Q: Which surface of glutaredoxin does this antibody Fv cover? These are the starting sequences.

Target: MDFPPNQGLDQEEVTEQVEETIADNDVVLFMKGTELMPQCGYSRRALGLISEHREDFETVDVLESLDEYRVALNEHSGWETIPQTYVDGEFVGGSDILAELEERGELAETLNSA

Starting design: VH: QVQLVQSGAEVKKPGASVKVSCKASGFTSNLYYIHWVRQAPGQRLEWMGWIFWLNGWTIYDAKFQGRVTITRDTSASTAYMELSSLRSEDTAVYYCARESIYDFKFGVWGQGTLVTVSS VL: DIVMTQSPDSLAVSLGERATINCKSSQSLLYEDYNKNLLAWYQQKPGQPPKLLIYWASTRESGVPDRFSGSGSGTDFTLTISSLQAEDVAVYYCKQSYNLATFGGGTKVEIK

The predicted pose of the binder on its target:
């Protein structure tokens, strides 16, 4: 039996990685694409907004296991939409919420909370 | 009141470089992209690349990779597009356009800069 | 790369009549997470930069007359000018913004 082509991670692996990444990092962005090559406008927006207020943060490209990430992230936030941002283990919001926080002048404080 | 004003027309010889400026005014946010788009006579609009104003990140279309450099000078509120190793087929009007990160539309355009490449 | 195909290449329409322009993309432009089609329409008159008419496939930009409307989803999109006016003579371009940006080939609209 041939191994299938690169299909990404299975559900159990993704669920564990999401839990660990959220727990281990102060700020995490789950996004479509990478920090250097964001693949879509909403992930690019979230990346740009976070980058205004933080010099470093963790990014996770969900594309190779998109369905598995949607399920795992839904367990934490109640949402399957990408992108999603987590600060100190807490879900902050998707691309629209980050934009709203920026317009209200609250995003810097939110991203740098203890 | 928001606008992009580009530098004037240029005539260049093959093999030279051109640097077109795009001065932004009336914008209150740094959360936008400046795109560069060109149009050869009678041809379609051709996207060349963008720069994210906040941090200077750039992405170029593969066709121009290696020949195009997009930069910005935040103190002058000006973006630049430099195209090197010019050929006659680079004769075009070059536009800058602003995309806000909020709505993904090219809502504000510069007036265009004609670059003519001829011997 | 996303390929954008417009039809027809040119269109002659009598004043007051409907003009219909089609745009087709090589892949879906629907960003499913936000239920938005990342497709825009631009008008360009000779010697001028493009002017935004429609974004998100069907949302009219501020100041654009009601006779301009956009429709469609996924891979097939339409710009409609319900009652053509003399000032509507121009080339019309669709543009995708799903991944970077790609323009269609343009549709020239003329008065018959």
């Amino acid at each position: 039996m041939d191994f299938p082509p690169n299909q990404g991670l299975d559900q159990e692996e993704v669920t564990e990685q999401v839990e660990e990444t959220i727990a281990d990092n102060d700020v995490v962005l789950f996004m479509k694409g990478t920090e250097l090559m964001p693949q879509c406008g909403y992930s690019r927006r979230a990346l740009g907004l976070i980058s205004e207020h933080r010099e470093d943060f963790e990014t996770v490209d969900v594309l190779e296991s998109l369905d598995e990430y949607r399920v795992a992230l839904n367990e934490h936030s109640g949402w399957e939409t990408i992108p999603q941002t987590y600060v100190d283990g807490e879900f902050v919001g998707g691309s629209d919420i980050l934009a709203e926080l920026e317009e209200r002048g609250e995003l810097a404080e939110t991203l740098n909370s203890a | 009141q928001v606008q992009l004003v580009q530098s004037g027309a240029e005539v260049k010889k093959p093999g030279a470089s051109v640097k077109v400026s795009c001065k932004a005014s009336g914008f209150t946010s740094n959360l936008y992209y400046i795109h560069w788009v060109r149009q050869a006579p009678g041809q379609r609009l051709e996207w060349m690349g963008w720069i994210f104003w906040l941090n200077g990140w750039t992405i170029y279309d593969a066709k121009f990779q290696g020949r195009v450099t997009i930069t910005r000078d935040t103190s002058a509120s000006t973006a630049y597009m430099e195209l090197s190793s010019l050929r006659s087929e680079d004769t075009a009007v070059y536009y800058c356009a602003r995309e806000s990160i909020y709505d993904f539309k090219f809502g504000v355009w510069g007036q265009g800069t004609l670059v003519t490449v001829s011997s | 790369d996303i390929v954008m195909t417009q039809s027809p290449d040119s269109l002659a329409v009598s004043l007051g009549e409907r003009a219909t322009i089609n745009c087709k993309s090589s892949q879906s432009l629907l960003y499913e997470d936000y239920n938005k089609n990342l497709l825009a329409w631009y008008q360009q008159k000779p010697g001028q930069p493009p002017k935004l008419l429609i974004y998100w496939a069907s949302t009219r930009e501020s100041g654009v007359p009601d006779r301009f409307s956009g429709s469609g989803s996924g891979t097939d999109f339409t710009l409609t000018i319900s009652s053509l006016q003399a000032e509507d003579v121009a080339v019309y371009y669709c543009k995708q913004s799903y991944n970077l940006a790609t323009f269609g080939g343009g549709t020239k609209v003329e008065i018959k």

A: The heavy chain lies along the helix bearing Arg44, Arg45 and Gly48, while the light chain covers Tyr42 and nearby loops. Antibody residues carry H: or L:, target residues have no prefix, and numbering is sequential along each chain. All structures and binding changes are computed, and none is confirmed by measurement.

Q: What does the swap L:D33N do?

A: Predicted binding is about unchanged, so the baseline, our best design so far, stays. This CDR-L1 residue keeps touching Thr81 but loses its salt bridges to Lys32 and Arg70 and its hydrogen bond to Ile82. A new bond from L:Tyr98 to Lys32 may compensate.

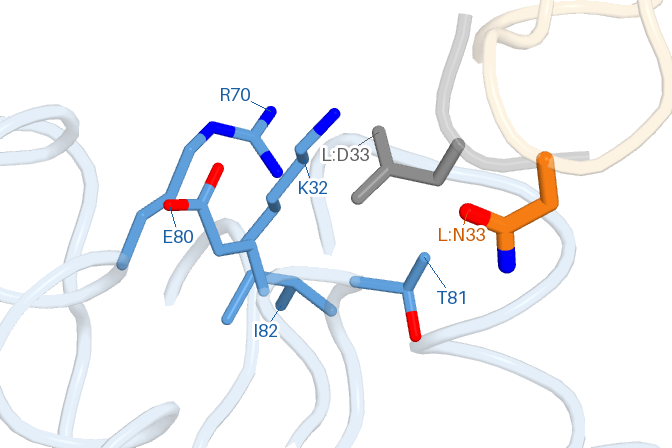
L:D33N is shown with the old side chain gray, the new one orange, and target residues including Lys32, Arg70 and Thr81 blue. These views use one predicted model apiece and draw its polar contacts as dashes; the discussion ignores those that don't recur across predictions.

Q: And L:Y98M, in CDR-L3?

A: The modelled interaction is about as strong, and the swap is left out. Tyrosine only grazes Gln39, Cys40 and Gly41. Methionine bonds to Cys40 backbone to backbone, which requires no particular side chain.

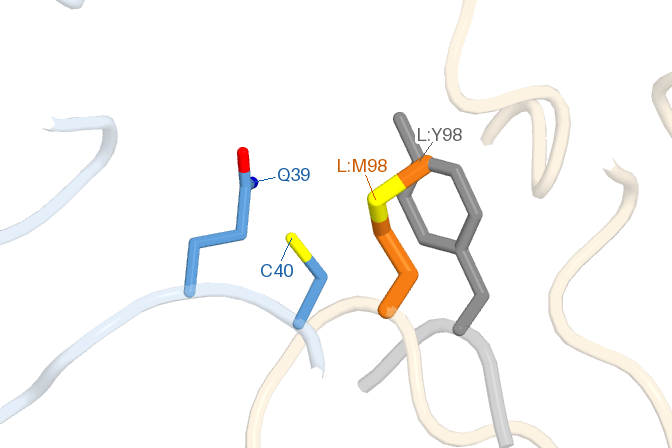
L:Y98M appears beside Gln39 and Cys40.

Q: What about H:E99W, in CDR-H3?

A: Predicted binding is greatly reduced. Glutamate forms a salt bridge with Arg44, and the mutant cannot be placed reliably on the target. Tryptophan removes the charge and probably crowds the site.

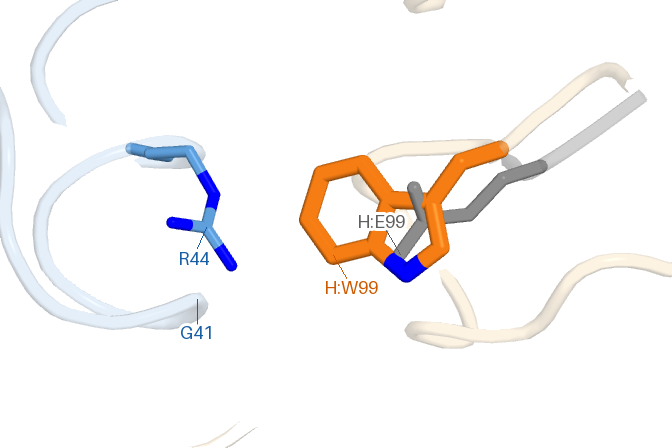
H:E99W appears with Gly41 and Arg44.

Q: How does L:Y34N fare?

A: Predicted binding is improved, making this the baseline. In CDR-L1, tyrosine rests against Tyr42 and Asp96 and bonds to the Ser95 backbone. Asparagine stays against Tyr42 and hydrogen-bonds to it, suggesting that a compact polar group fits better. Meanwhile, Lys32 trades L:Tyr31 and L:Asp33 for L:Tyr98.

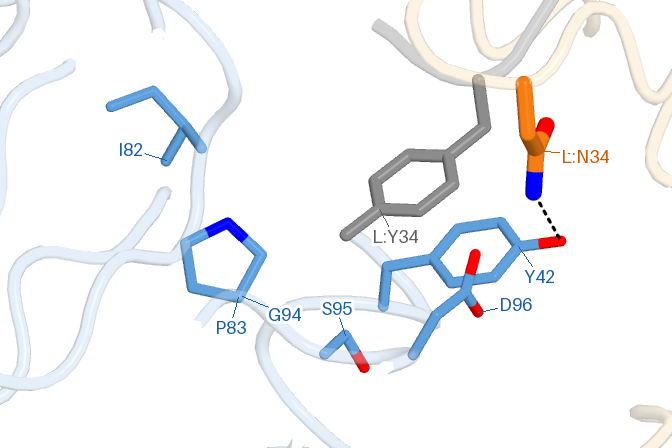
L:Y34N is drawn near Tyr42, Ser95 and Asp96.

Q: What if H:Y102D, L:Y31A and L:D33R come together?

A: They are computed to be highly unfavorable, with no dependable structure. The swaps remove H:Tyr102's ring from Ala99 and Glu103, remove L:Tyr31's from Cys40 and Tyr42, and reverse the charge beside Thr81. Lost aromatic packing is a plausible cause, though no swap is isolated.

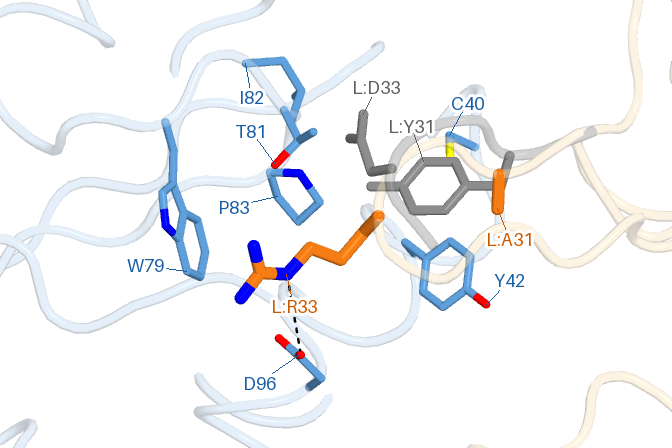
L:D33R and L:Y31A appear near Cys40, Tyr42 and Thr81.

Q: And H:E99D with L:N34S and L:Y98D?

A: Predicted binding holds about level, and the baseline stands. H:Asp99 still pairs with Arg44, L:Ser34 bonds to Asp96 instead of Tyr42, and L:Asp98 keeps the backbone bond to Gly41 while losing Lys32. The retained and new contacts may balance the losses.

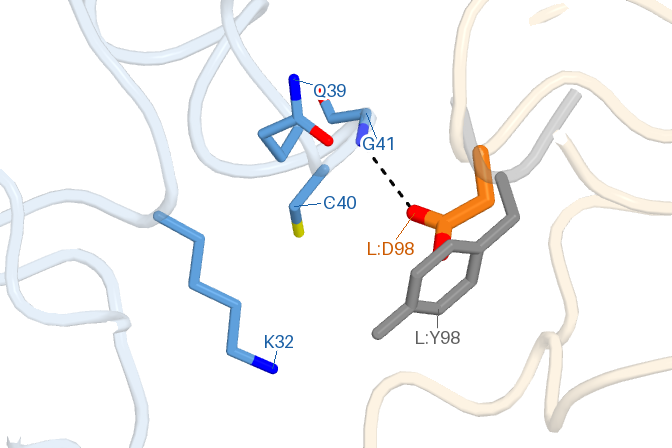
L:Y98D is shown with Lys32, Cys40 and Gly41.

Q: What happens with H:F104M, in CDR-H3?

A: Computed binding barely moves, so phenylalanine stays. Methionine covers Gly41 and Tyr42 as the ring does, but misses Arg45. The antibody shifts, gaining contacts at Gly48 that may offset losing the H:Glu99 salt bridge.

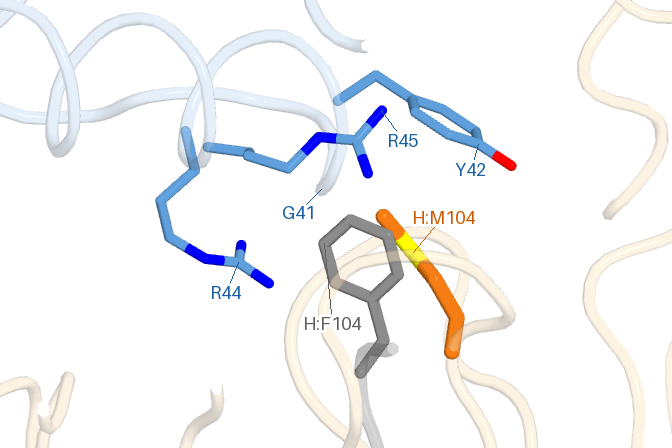
H:F104M appears with Gly41, Tyr42, Arg44 and Arg45.

Q: And H:F104P?

A: It is predicted to destabilize the complex severely, and no trustworthy arrangement emerges. Beyond removing the ring from Gly41, Tyr42 and Arg45, proline restricts the backbone and may distort the loop.

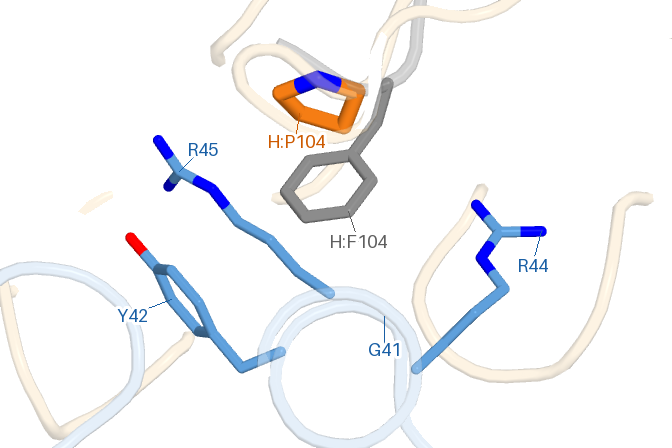
H:F104P appears with Gly41, Tyr42, Arg44 and Arg45.

Q: What about H:F104N?

A: Predicted binding is essentially unchanged, and the baseline stays. A hydrogen bond to Tyr42 replaces the ring's packing, and the antibody again shifts and loses the Arg44 salt bridge. The ring seems dispensable when other contacts can adjust.

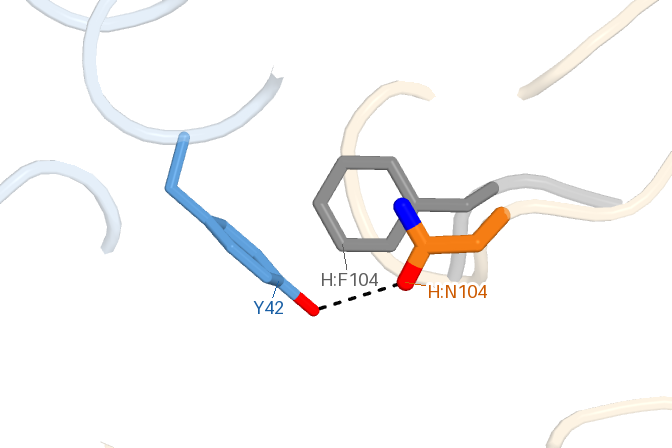
H:F104N is shown by Tyr42, with the old binder overlaid on the new pose.

Q: What does H:Y33F do in CDR-H1?

A: The modelled interaction gets much stronger, and this mutant becomes the baseline. Both rings lie against Arg44, so the contacts do not explain the gain. Perhaps tyrosine's hydroxyl is costly to bury without a good partner.

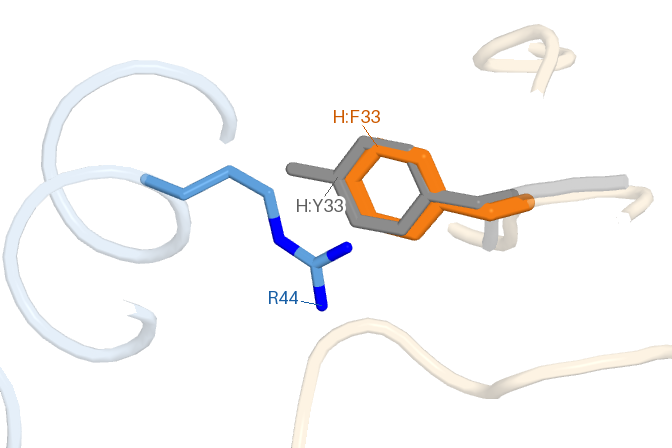
H:Y33F is drawn beside Arg44.

Q: How about H:Y102F, L:L38V and L:W56S?

A: Together they are computed to be favorable, and all join the baseline. In CDR-H3, H:Phe102 keeps the backbone bond to Arg45 and its contacts with Ala99 and Glu103, adding Leu49 and Glu102. The smaller light-chain residues draw back from Tyr42. Broader packing by the less polar ring may help, but the credit belongs to the set.

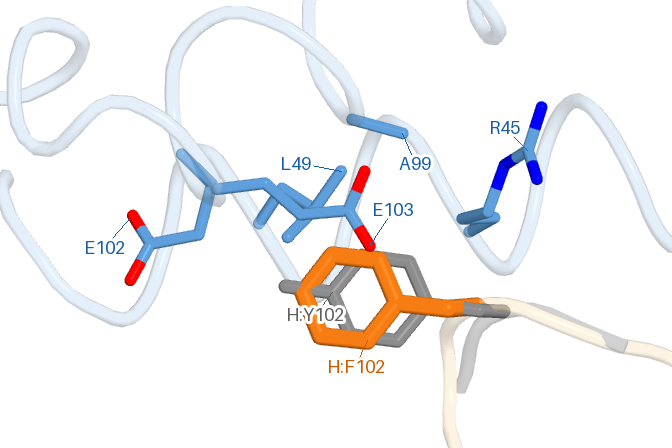
H:Y102F appears among Arg45, Leu49, Ala99, Glu102 and Glu103.

Q: And H:F52L, in CDR-H2?

A: Predicted binding is sharply reduced. Phenylalanine lies over Gly48, which leucine hardly reaches. Glycine leaves the helix surface exposed, and a flat ring probably covers it better than a branched chain.

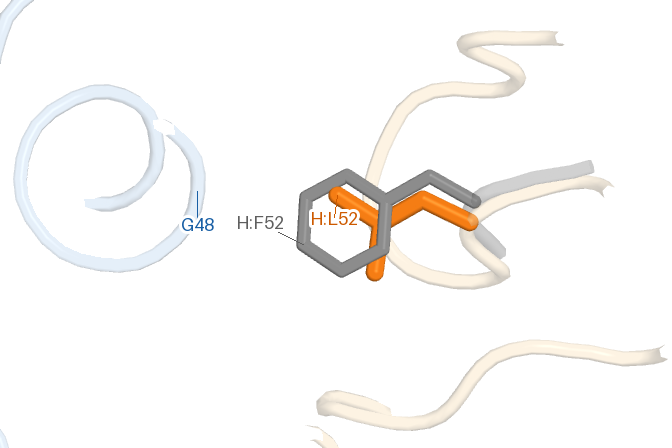
H:F52L is shown beside Gly48.

Q: What comes of H:F33M, L:Y98S and L:N99D?

A: The modelled interaction gets far weaker, and the mutant's placement is uncertain. In the baseline, H:Phe33 meets Arg44, L:Tyr98 engages Lys32, Cys40 and Gly41, and L:Asn99 touches Gln39. Losing the rings may be costly, but so may the added charge.

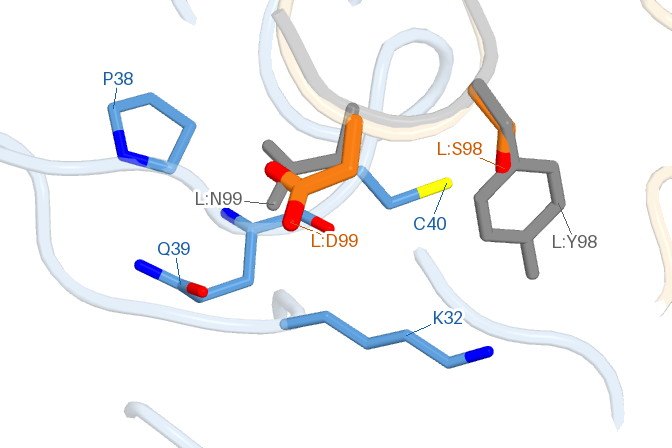
L:Y98S and L:N99D are overlaid on the earlier design's pose near Lys32, Gln39 and Cys40.

Q: What about L:D33K?

A: It is computed to be roughly neutral and is not kept. Aspartate touches Thr81 and sits near the similarly charged Asp96. Lysine removes that repulsion and adds contact with Trp79, yet charge here appears to matter little.

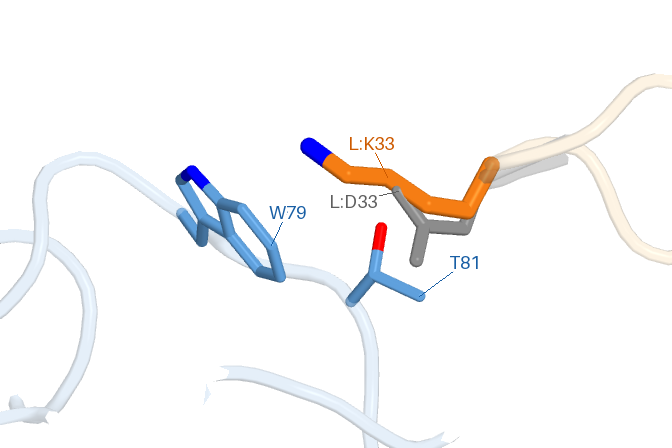
L:D33K appears with Trp79 and Thr81.

Q: And H:I59V, H:F104W and L:S97G?

A: Predicted binding is reduced. H:Val59 still meets Met37, and L:Gly97, like serine, only brushes Gly41. H:Trp104 extends to Arg45, while H:Phe102 loses its backbone bond to that arginine. The larger ring may intrude, though its effect is not isolated.

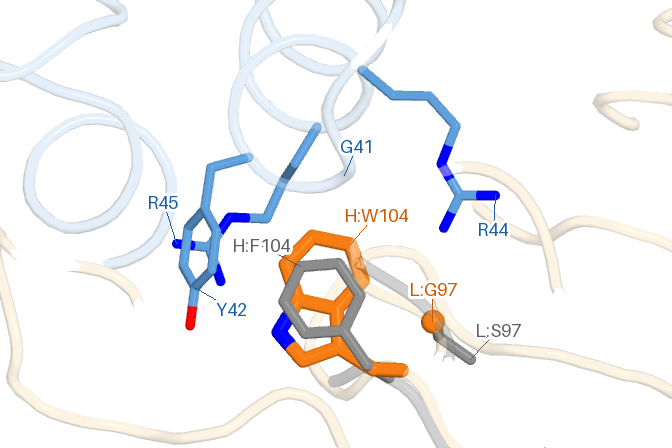
H:F104W and L:S97G are drawn near Gly41, Tyr42 and Arg45.

Q: How do H:F104N, L:D33E and L:S97G fare?

A: They are predicted to destabilize the complex greatly. H:Asn104 gives up Gly41 and Tyr42, and L:Gly97 has no lasting contact. L:Glu33 bonds to the Ser95 and Asp96 backbone but remains near Asp96's charge. H:Phe102 again loses its bond to Arg45, making the shared L:S97G a suspect, though an unproven one.

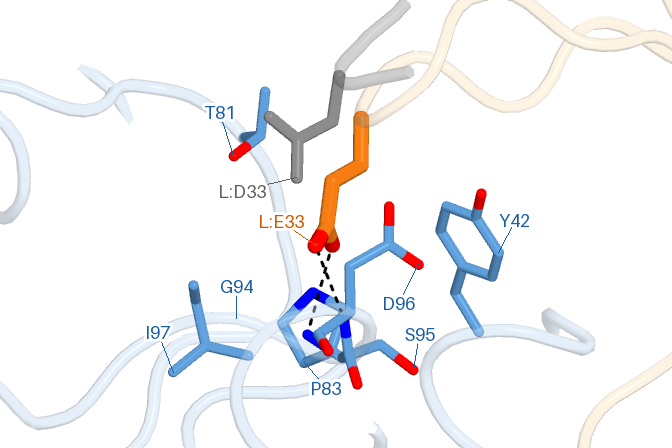
L:D33E appears near Gly94, Ser95 and Asp96.

Q: What about H:E99D, H:F102Y and L:N99T?

A: This mutant is computed to be strongly unfavorable. H:Asp99 keeps the salt bridge, L:Thr99 trades packing against Gln39 for a bond to its backbone, and H:Tyr102 loses Glu102 and Glu103. That thinner packing may contribute, but the contacts hardly explain so large a drop.

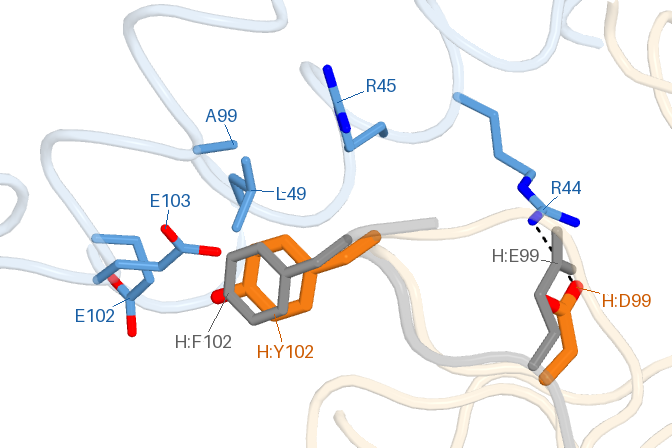
H:F102Y and H:E99D are shown with Arg44, Arg45, Leu49, Glu102 and Glu103.

Q: Which design is best overall?

A: The one carrying H:Y33F, H:Y102F, L:Y34N, L:L38V and L:W56S, whose predicted binding is greatly improved over the start.

Final design: VH: QVQLVQSGAEVKKPGASVKVSCKASGFTSNLYFIHWVRQAPGQRLEWMGWIFWLNGWTIYDAKFQGRVTITRDTSASTAYMELSSLRSEDTAVYYCARESIFDFKFGVWGQGTLVTVSS VL: DIVMTQSPDSLAVSLGERATINCKSSQSLLYEDNNKNVLAWYQQKPGQPPKLLIYSASTRESGVPDRFSGSGSGTDFTLTISSLQAEDVAVYYCKQSYNLATFGGGTKVEIK

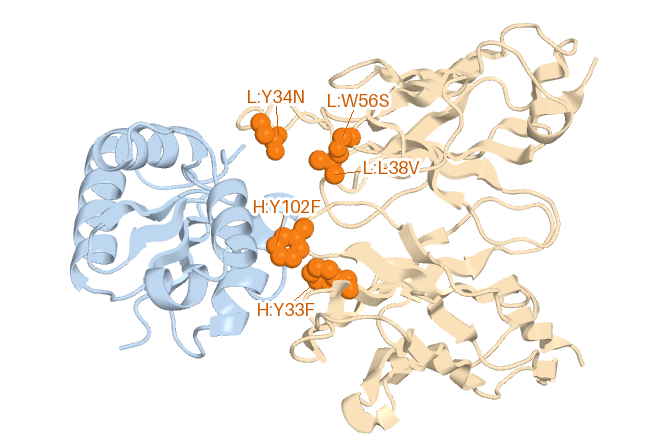
The final complex shows the target pale blue, the binder pale orange, and side chains changed from the start as orange spheres.

Q: So what does this target want from a binder?

A: The predictions favor aromatic rings along the helix: H:Phe33 against Arg44, H:Phe52 over Gly48 and, on the evidence of combined swaps, H:Phe102 by Leu49 with its backbone bonded to Arg45. They also favor an acid, H:Glu99, facing Arg44, and a small polar residue, L:Asn34, near Tyr42 and Asp96. H:Trp50, H:Trp57, H:Ile101 and L:Tyr31 add packing, though their individual worth is untested.

L:Asp33 and L:Tyr98 tolerate some variety, and H:Phe104 accepts methionine or asparagine as single swaps. The predictions argue against tryptophan replacing H:Glu99, proline replacing H:Phe104, leucine replacing H:Phe52, and combinations that strip several rings or break the backbone bond to Arg45.